Nanobody design against a Polymorphobacter response regulator

The target is a response regulator from Polymorphobacter, or possibly one domain of it: MENIVPNATTILVVDDEALIADMVCDALTDSGFEVVVANDGGEALSMIAMNPHIHALVTDINMGAGADGWHVARCAREACPCIPVVYTTGGAAHEWVRHGVNGSILVVKPFHVDRIVSALNQLLNGLPTTH

The starting nanobody, numbered sequentially along its chain, is: QVQLQESGGGLVQAGGSLRLSCAASGRIRRFYSVGWFRQAPGKEREFVAAILPLFDKTYDADSVKGRFAISRDNAKNTVYLQMNSLKPEDTAVYYCAATRRFGSPVDEDRYSYWGQGTQVTVSS

A model of the two together, with the target as the first chain:
């Protein structure tokens, strides 16, 4: 029964601010991605553990209590070592140098959603190295 | 932006069958979960069934197991609820709901989009 298996790239979007998550998900949907949303780090970790079909992660860094975006991204890379990761942040740029997974992209809030789409396309179509 | 439209409700004799349809239109092509909920007069809305397309997995409430089956038509972006062996206690307004949010499919608080509902009345 293959009636629901998507050929499209599935993006996990993690953000505890519902309006921001919705805006990002709408832009990604318009660009042809399939999207699932988690509203905190715990939900994100559960989704990662359940669905091997996640092709990229877009995650806020600071999500209140529980797992933060740094932790979510590391767990995603343990499950899929090359998974593209885009972080969003209001102010953790210095920490990204220390804590961001290799080959990730950081997008600073406030952002136009086109920057998230562009970052994902860059990672999905390009090489994750220093090139 | 997203609209869910239920159809297929009506009046049916006990023991009969109905098939409800939920058609999704708008910008969102696929959902994490699509489900059916129902509300009888004077009662709280309750979970009936859901399908998780990414996992090809379905869930049914205990009260409808073996009698109701949820399914999806990929070509039409439509979800169906086949209801067999209907009983008077199945009388309710049936709502289609959908979400992109990860979470338990039985938790109505997870669902972002709701249809207007379709009446199912089962007479004895």
């Amino acid at each position: 029964m293959e009636n629901i298996v998507p050929n499209a790239t599935t993006i996990l979007v993690v953000d505890d601010e519902a309006l921001i998550a919705d805006m990002v998900c709408d832009a990604l949907t318009d660009s042809g991605f399939e999207v699932v949303v988690a509203n905190d780090g715990g939900e994100a970790l559960s989704m990662i553990a359940m669905n091997p079909h996640i092709h990229a992660l877009v995650t806020d860094i600071n999500m209140g209590a529980g797992a933060d975006g740094w932790h979510v991204a590391r767990c995603a890379r343990e499950a899929c070592p090359c998974i593209p990761v885009v972080y969003t942040t209001g102010g953790a740029a210095h920490e990204w140098v220390r804590h961001g997974v290799n080959g990730s992209i950081l997008v600073v809030k406030p952002f136009h959603v086109d920057r998230i789409v562009s970052a994902l396309n860059q990672l999905l179509n390009g090489l994750p190295t220093t090139h | 932006q997203v609209q869910l439209q239920e159809s297929g409700g009506g009046l049916v004799q006990a023991g009969g069958s109905l098939r409800l349809s939920c058609a999704a239109s708008g910008r969102i092509r696929r959902f994490y979960s699509v489900g059916w909920f129902r509300q009888a007069p004077g009662k709280e809305r309750e979970f009936v069934a859901a399908i998780l397309p990414l996992f090809d997995k379905t869930y049914d409430a205990d009260s409808v197991k073996g009698r109701f089956a949820i399914s999806r038509d990929n070509a039409k972006n439509t979800v169906y609820l086949q209801m067999n062996s209907l009983k008077p206690e199945d009388t309710a307004v049936y709502y289609c709901a959908a979400t992109r949010r990860f979470g338990s499919p039985v938790d109505e608080d997870r669902y972002s989009y709701w249809g207007q509902g379709t009446q199912v009345t089962v007479s004895s």

All structures and binding effects described here are computed, not measured.

The first mutant changes binder Tyr32 to Phe in CDR1 and Phe55 to Leu in CDR2. Tyr32 rests against target Val36, and Phe55 against target Met50 and Asn51. The calculation favors this mutant, which becomes the parent, the design that further mutations build on. Phe32 reaches target Met47 as well as Val36, while Leu55 keeps Met50. Losing the hydroxyl probably suits this nonpolar patch, though either mutation could be responsible.

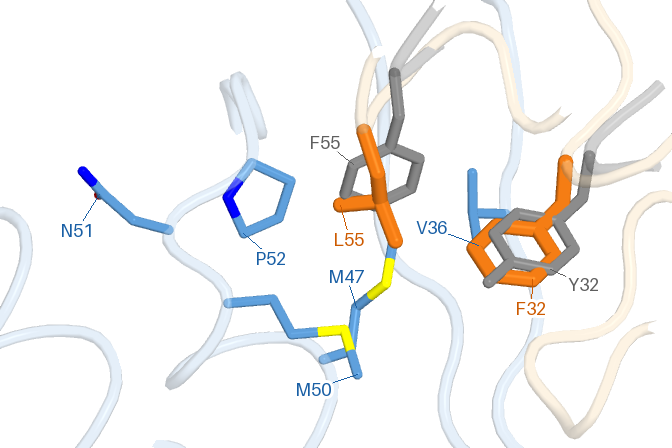
Tyr32 to Phe and Phe55 to Leu, with old side chains gray, new ones orange, and target residues including Val36, Met47 and Met50 blue. Each close-up shows one of several predicted models, with close polar atoms joined by dashes; a bond that most other predictions lack is treated as absent in the text.

Next come binder Leu55 to Gly and, in CDR3, Arg101 to Ser and Ser112 to Gln. Leu55 touches target Met50, Arg101 hydrogen-bonds to target Asn39, and Ser112 has no stable partner. By the score, the mutant is far inferior. It cannot be placed reliably on the target, plausibly because two contacting side chains are cut back at once.

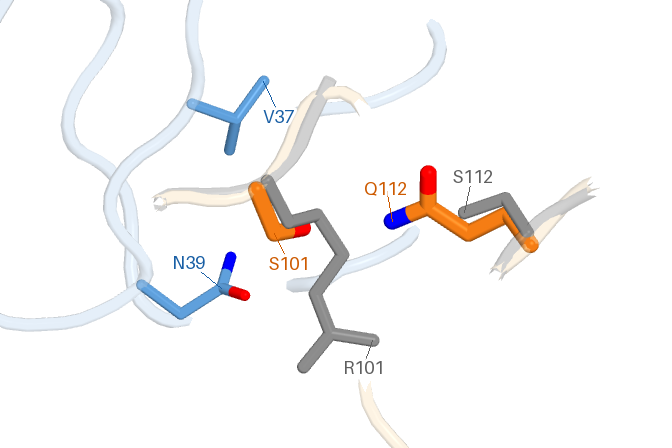
Arg101 to Ser and Ser112 to Gln, overlaid on the parent's pose, with target Val37 and Asn39.

Another mutant combines binder Ile28 to Thr, Phe32 to Val and Arg100 to Val. Ile28 grazes target Thr29, and Phe32 covers target Val36 and Met47. Arg100, in CDR3, forms a salt bridge with target Asp26, a hydrogen bond with Thr29 and a backbone hydrogen bond with Val37. The combination is strongly disfavored, and its position is uncertain. Short, branched valines may be unable to fill either site.

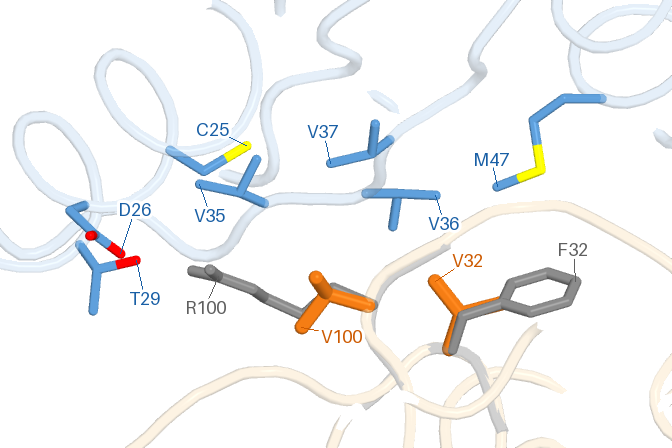
Arg100 to Val and Phe32 to Val on the parent's pose, with target Asp26, Thr29, Val36 and Met47.

Binder Arg29 to Asn is paired with Arg101 to Leu. Arg29, in CDR1, only brushes target Glu34, whereas Arg101 bonds to target Asn39. This pair proves far inferior, with no dependable model of the complex. Leucine's side chain cannot hydrogen-bond, which may contribute.

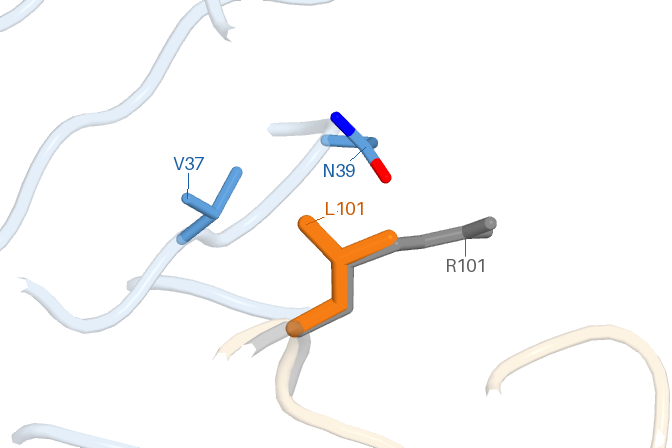
Arg101 to Leu on the parent's pose, beside target Val37 and Asn39.

Three nonpolar binder residues now change: Phe32 to Met, Leu54 to Phe and Leu55 to Phe. Phe32 lies against target Val36 and Met47, Leu54 skims the same pair, and Leu55 meets target Met50. The calculation strongly disfavors the mutant and finds no clear placement. Two adjacent rings might crowd CDR2, and flexible methionine may replace the flat ring at 32 poorly.

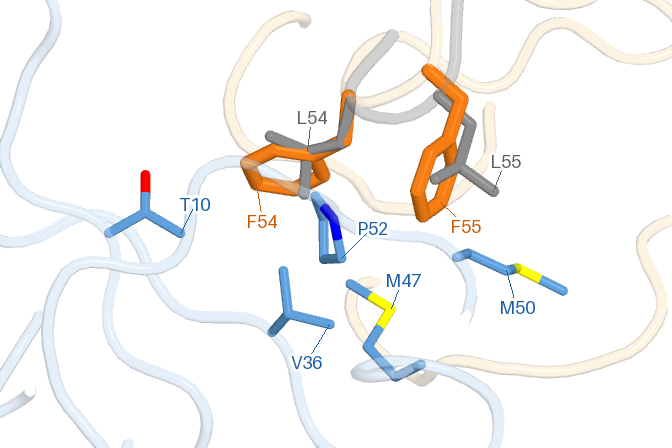
Leu54 to Phe and Leu55 to Phe on the parent's pose, near target Val36, Met47 and Met50.

Binder Arg101 to Ser is then combined with Val106 to Thr. Of these CDR3 residues, only Arg101 has a steady partner, target Asn39. The result is far inferior by the score, and no reliable pose emerges. Suspicion falls on losing arginine, a feature of three disfavored mutants, although none changes it alone.

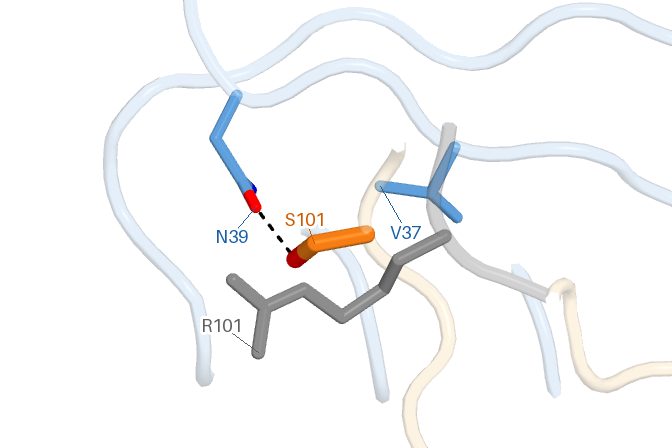
Arg101 to Ser beside target Val37 and Asn39.

The next mutant carries binder Leu54 to Ile, Lys57 to Arg and Arg100 to Asn. Leu54 lightly touches target Val36 and Met47, Lys57 makes no lasting contact, and Arg100 engages target Asp26, Thr29 and Val37. Superior by the score, this mutant becomes the parent. Asn100 gives up the salt bridge but keeps the Val37 backbone bond, sits against target Cys25 and hydrogen-bonds to the backbone of target Val35. Ile54 and Arg57 make only glancing contacts, while Leu55 gains target Met47. A short amide may suit the exposed backbone of this target strand, but its effect is not isolated.

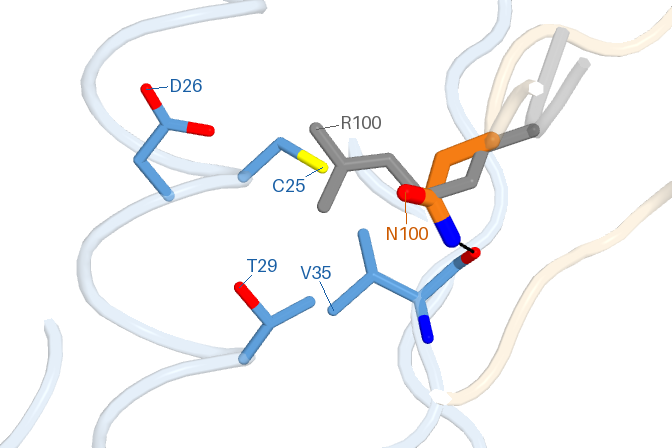
Arg100 to Asn among target Cys25, Asp26, Thr29 and Val35.

On this parent, the binder mutations are Arg29 to Ser, Asn100 to Tyr and Ser104 to Asn. Arg29 now forms a salt bridge with target Asp26 and both touches and hydrogen-bonds to target Thr29. Asn100 contacts target Cys25, Val35 and Val37, while Ser104 has no regular partner. The mutant is heavily disfavored and lacks a trustworthy pose. Removing the polar contacts of Arg29 and Asn100 may be costly in this background.

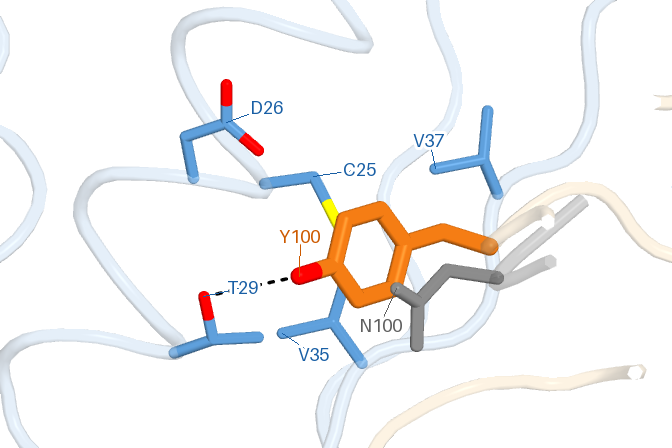
Asn100 to Tyr with target Cys25, Asp26, Thr29, Val35 and Val37.

Binder Arg29 to Ser and Asn100 to Tyr are also tried as a pair, replacing the same contacts with target Asp26 and Thr29 and with Cys25, Val35 and Val37. The score rates the pair far inferior. Its placement is again unresolved, so the mutation at 104 is not needed for the drop.

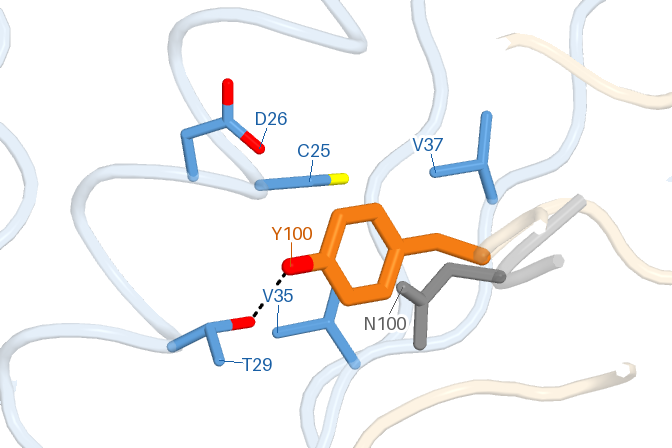
Asn100 to Tyr near target Cys25, Thr29 and Val35.

Binder Arg29 to Asn now accompanies Pro53 to Asn. Arg29 holds target Asp26 and Thr29, while Pro53 in CDR2 has no consistent contact. The calculation strongly disfavors this mutant and leaves its pose in doubt. The lost charge may matter here, or removing proline may loosen the loop.

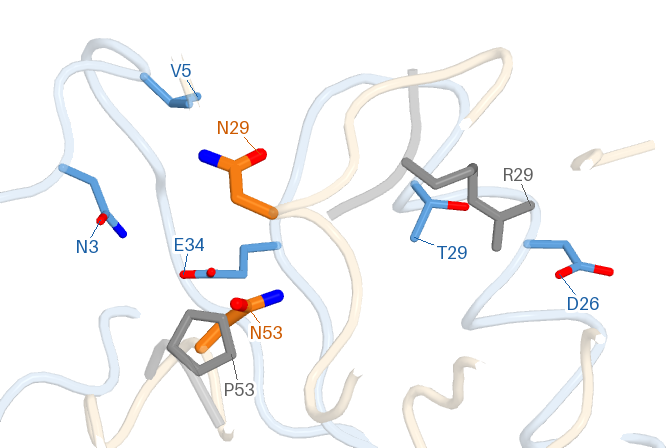
Arg29 to Asn and Pro53 to Asn on the parent's pose, with target Asp26, Thr29 and Glu34.

Three binder aromatics change together: Phe32 to Trp, Phe102 to Leu and Tyr113 to Phe. Phe32 contacts target Val36 and Met47, and Tyr113 grazes target Asp26. Phe102, in CDR3, nestles among target Glu43, Ser46, Met47 and Met50 while its backbone bonds to Val37. This mutant is far inferior, with no credible placement. Leucine may underfill the site along that helix, and tryptophan may be too bulky at 32.

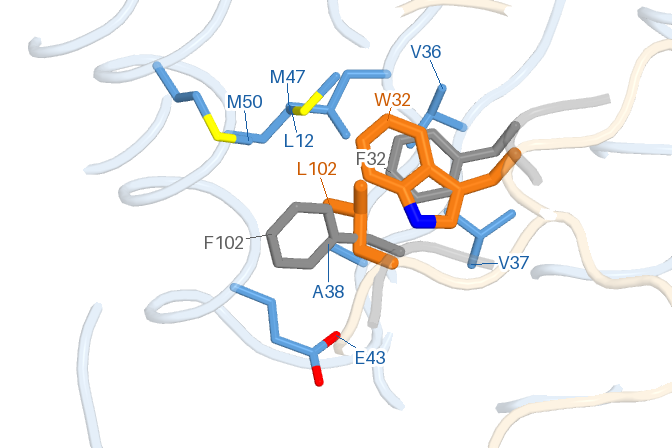
Phe102 to Leu and Phe32 to Trp near target Val36, Glu43, Met47 and Met50.

Binder Ile28 to Glu is next combined with Arg29 to Ser and Asn100 to Tyr. Ile28 has no steady contact, Arg29 engages target Asp26 and Thr29, and Asn100 meets target Cys25, Val35 and Val37. The calculation favors the mutant, and it becomes the parent. Ser29 touches target Thr29 and hydrogen-bonds to the backbone of target Phe33. Tyr100 lies against target Cys25 and Thr29, keeping the Val37 backbone bond, and binder Arg27 takes over the Asp26 salt bridge and the Thr29 contacts.

Since the other two mutations are far inferior without it, Glu28 makes the difference. Yet it has no stable target contact, so direct contacts do not explain its effect. It may help CDR1 adopt a shape that brings Arg27 into position.

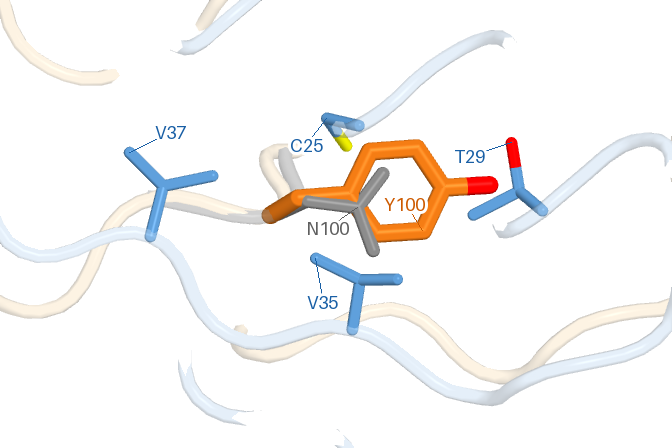
Asn100 to Tyr with target Cys25, Thr29, Val35 and Val37.

The following mutant has binder Ser29 to Arg and Ile54 to Asp. Ser29 contacts target Thr29 and Phe33, and Ile54 now leans on target Thr10. By the score it is far inferior, and no pose is well supported. Arginine may no longer fit with binder Arg27 and Tyr100 in place, or aspartate may be costly to bury where isoleucine sits.

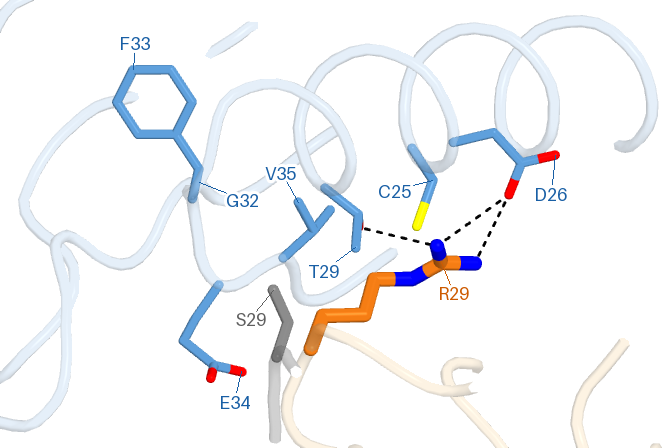
Ser29 to Arg near target Asp26, Thr29 and Phe33.

Binder Phe32 to Trp, Leu55 to Ile and Arg101 to His are tested together. Phe32 covers target Val36 and Met47, Leu55 touches Met47, Met50 and Asn51, and Arg101 lies along Val37 while bonding to Asn39. The set is strongly disfavored. Trp32 keeps both partners, and His101 keeps its two while adding target Ala18 and a hydrogen bond to Asp22, but Ile55 loses steady contact. That lost packing may outweigh the gains. Evidently, preserving the Asn39 bond and adding contacts does not ensure a favored design.

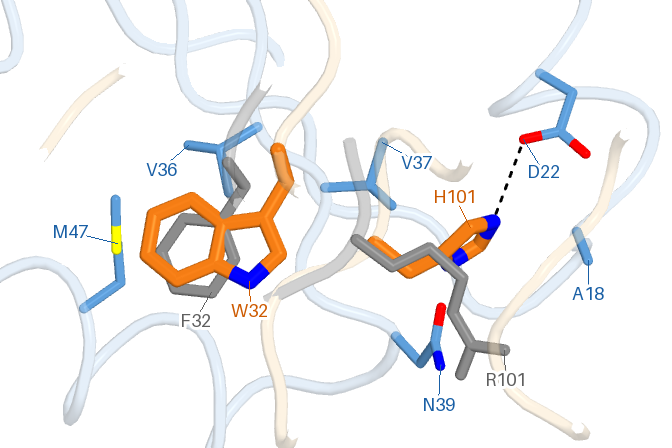
Arg101 to His and Phe32 to Trp with target Ala18, Asp22, Val36, Asn39 and Met47.

Another pair is binder Phe32 to Arg and Tyr113 to Arg. Phe32 rests on target Val36 and Met47, and Tyr113 just reaches target Asp26. The mutant scores as far inferior and cannot be positioned with confidence. A charge on the nonpolar patch is the likelier cause.

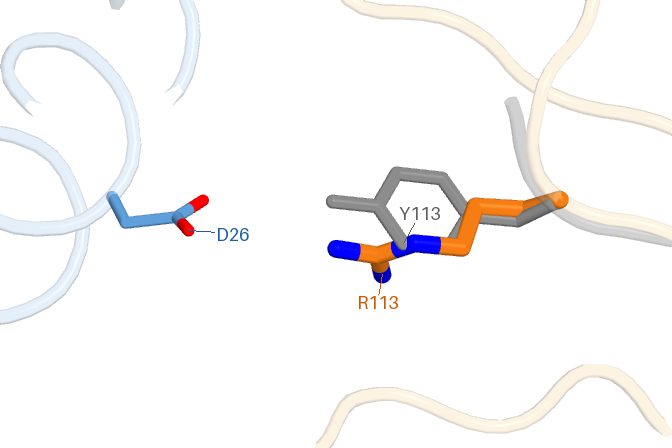
Tyr113 to Arg on the parent's pose, beside target Asp26.

The best design overall carries Ile28 to Glu, Arg29 to Ser, Tyr32 to Phe, Leu54 to Ile, Phe55 to Leu, Lys57 to Arg and Arg100 to Tyr. It is far superior to the start by the score, and its interface is predicted with confidence.

Its sequence is: QVQLQESGGGLVQAGGSLRLSCAASGRESRFFSVGWFRQAPGKEREFVAAILPILDRTYDADSVKGRFAISRDNAKNTVYLQMNSLKPEDTAVYYCAATYRFGSPVDEDRYSYWGQGTQVTVSS

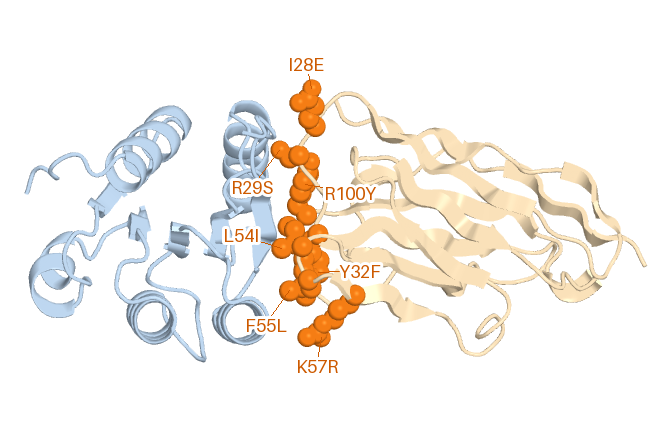
The final complex, with the target pale blue, the binder pale orange and side chains that differ from the start as orange spheres.

Against this target, the predictions favor a CDR3 whose backbone pairs with target Val37 through positions 100 and 102. Binder Phe102 supplies a ring against the helix from target Glu43 to Met50, Arg101 reaches target Asn39, and Arg110 pairs with target Glu43. They also favor nonpolar side chains nearby: binder Phe32 on target Val36 and Met47, Leu55 on Met47 and Met50, and Ile54 on Thr10. In CDR1, Arg27 and Arg30 complement the acidic target residues Asp26, Asp30 and Glu34. Binder position 100 accepts Asn alongside Arg29, whereas Tyr with Ser29 is favored only with Glu28 present.

The predictions argue against replacing binder Arg101 or Phe102, putting Val, Met, Trp or Arg at 32, Phe or Asp at 54, Gly or Ile at 55, or Val at 100. Each of these is tested only alongside other mutations, so the individual cautions remain inferences.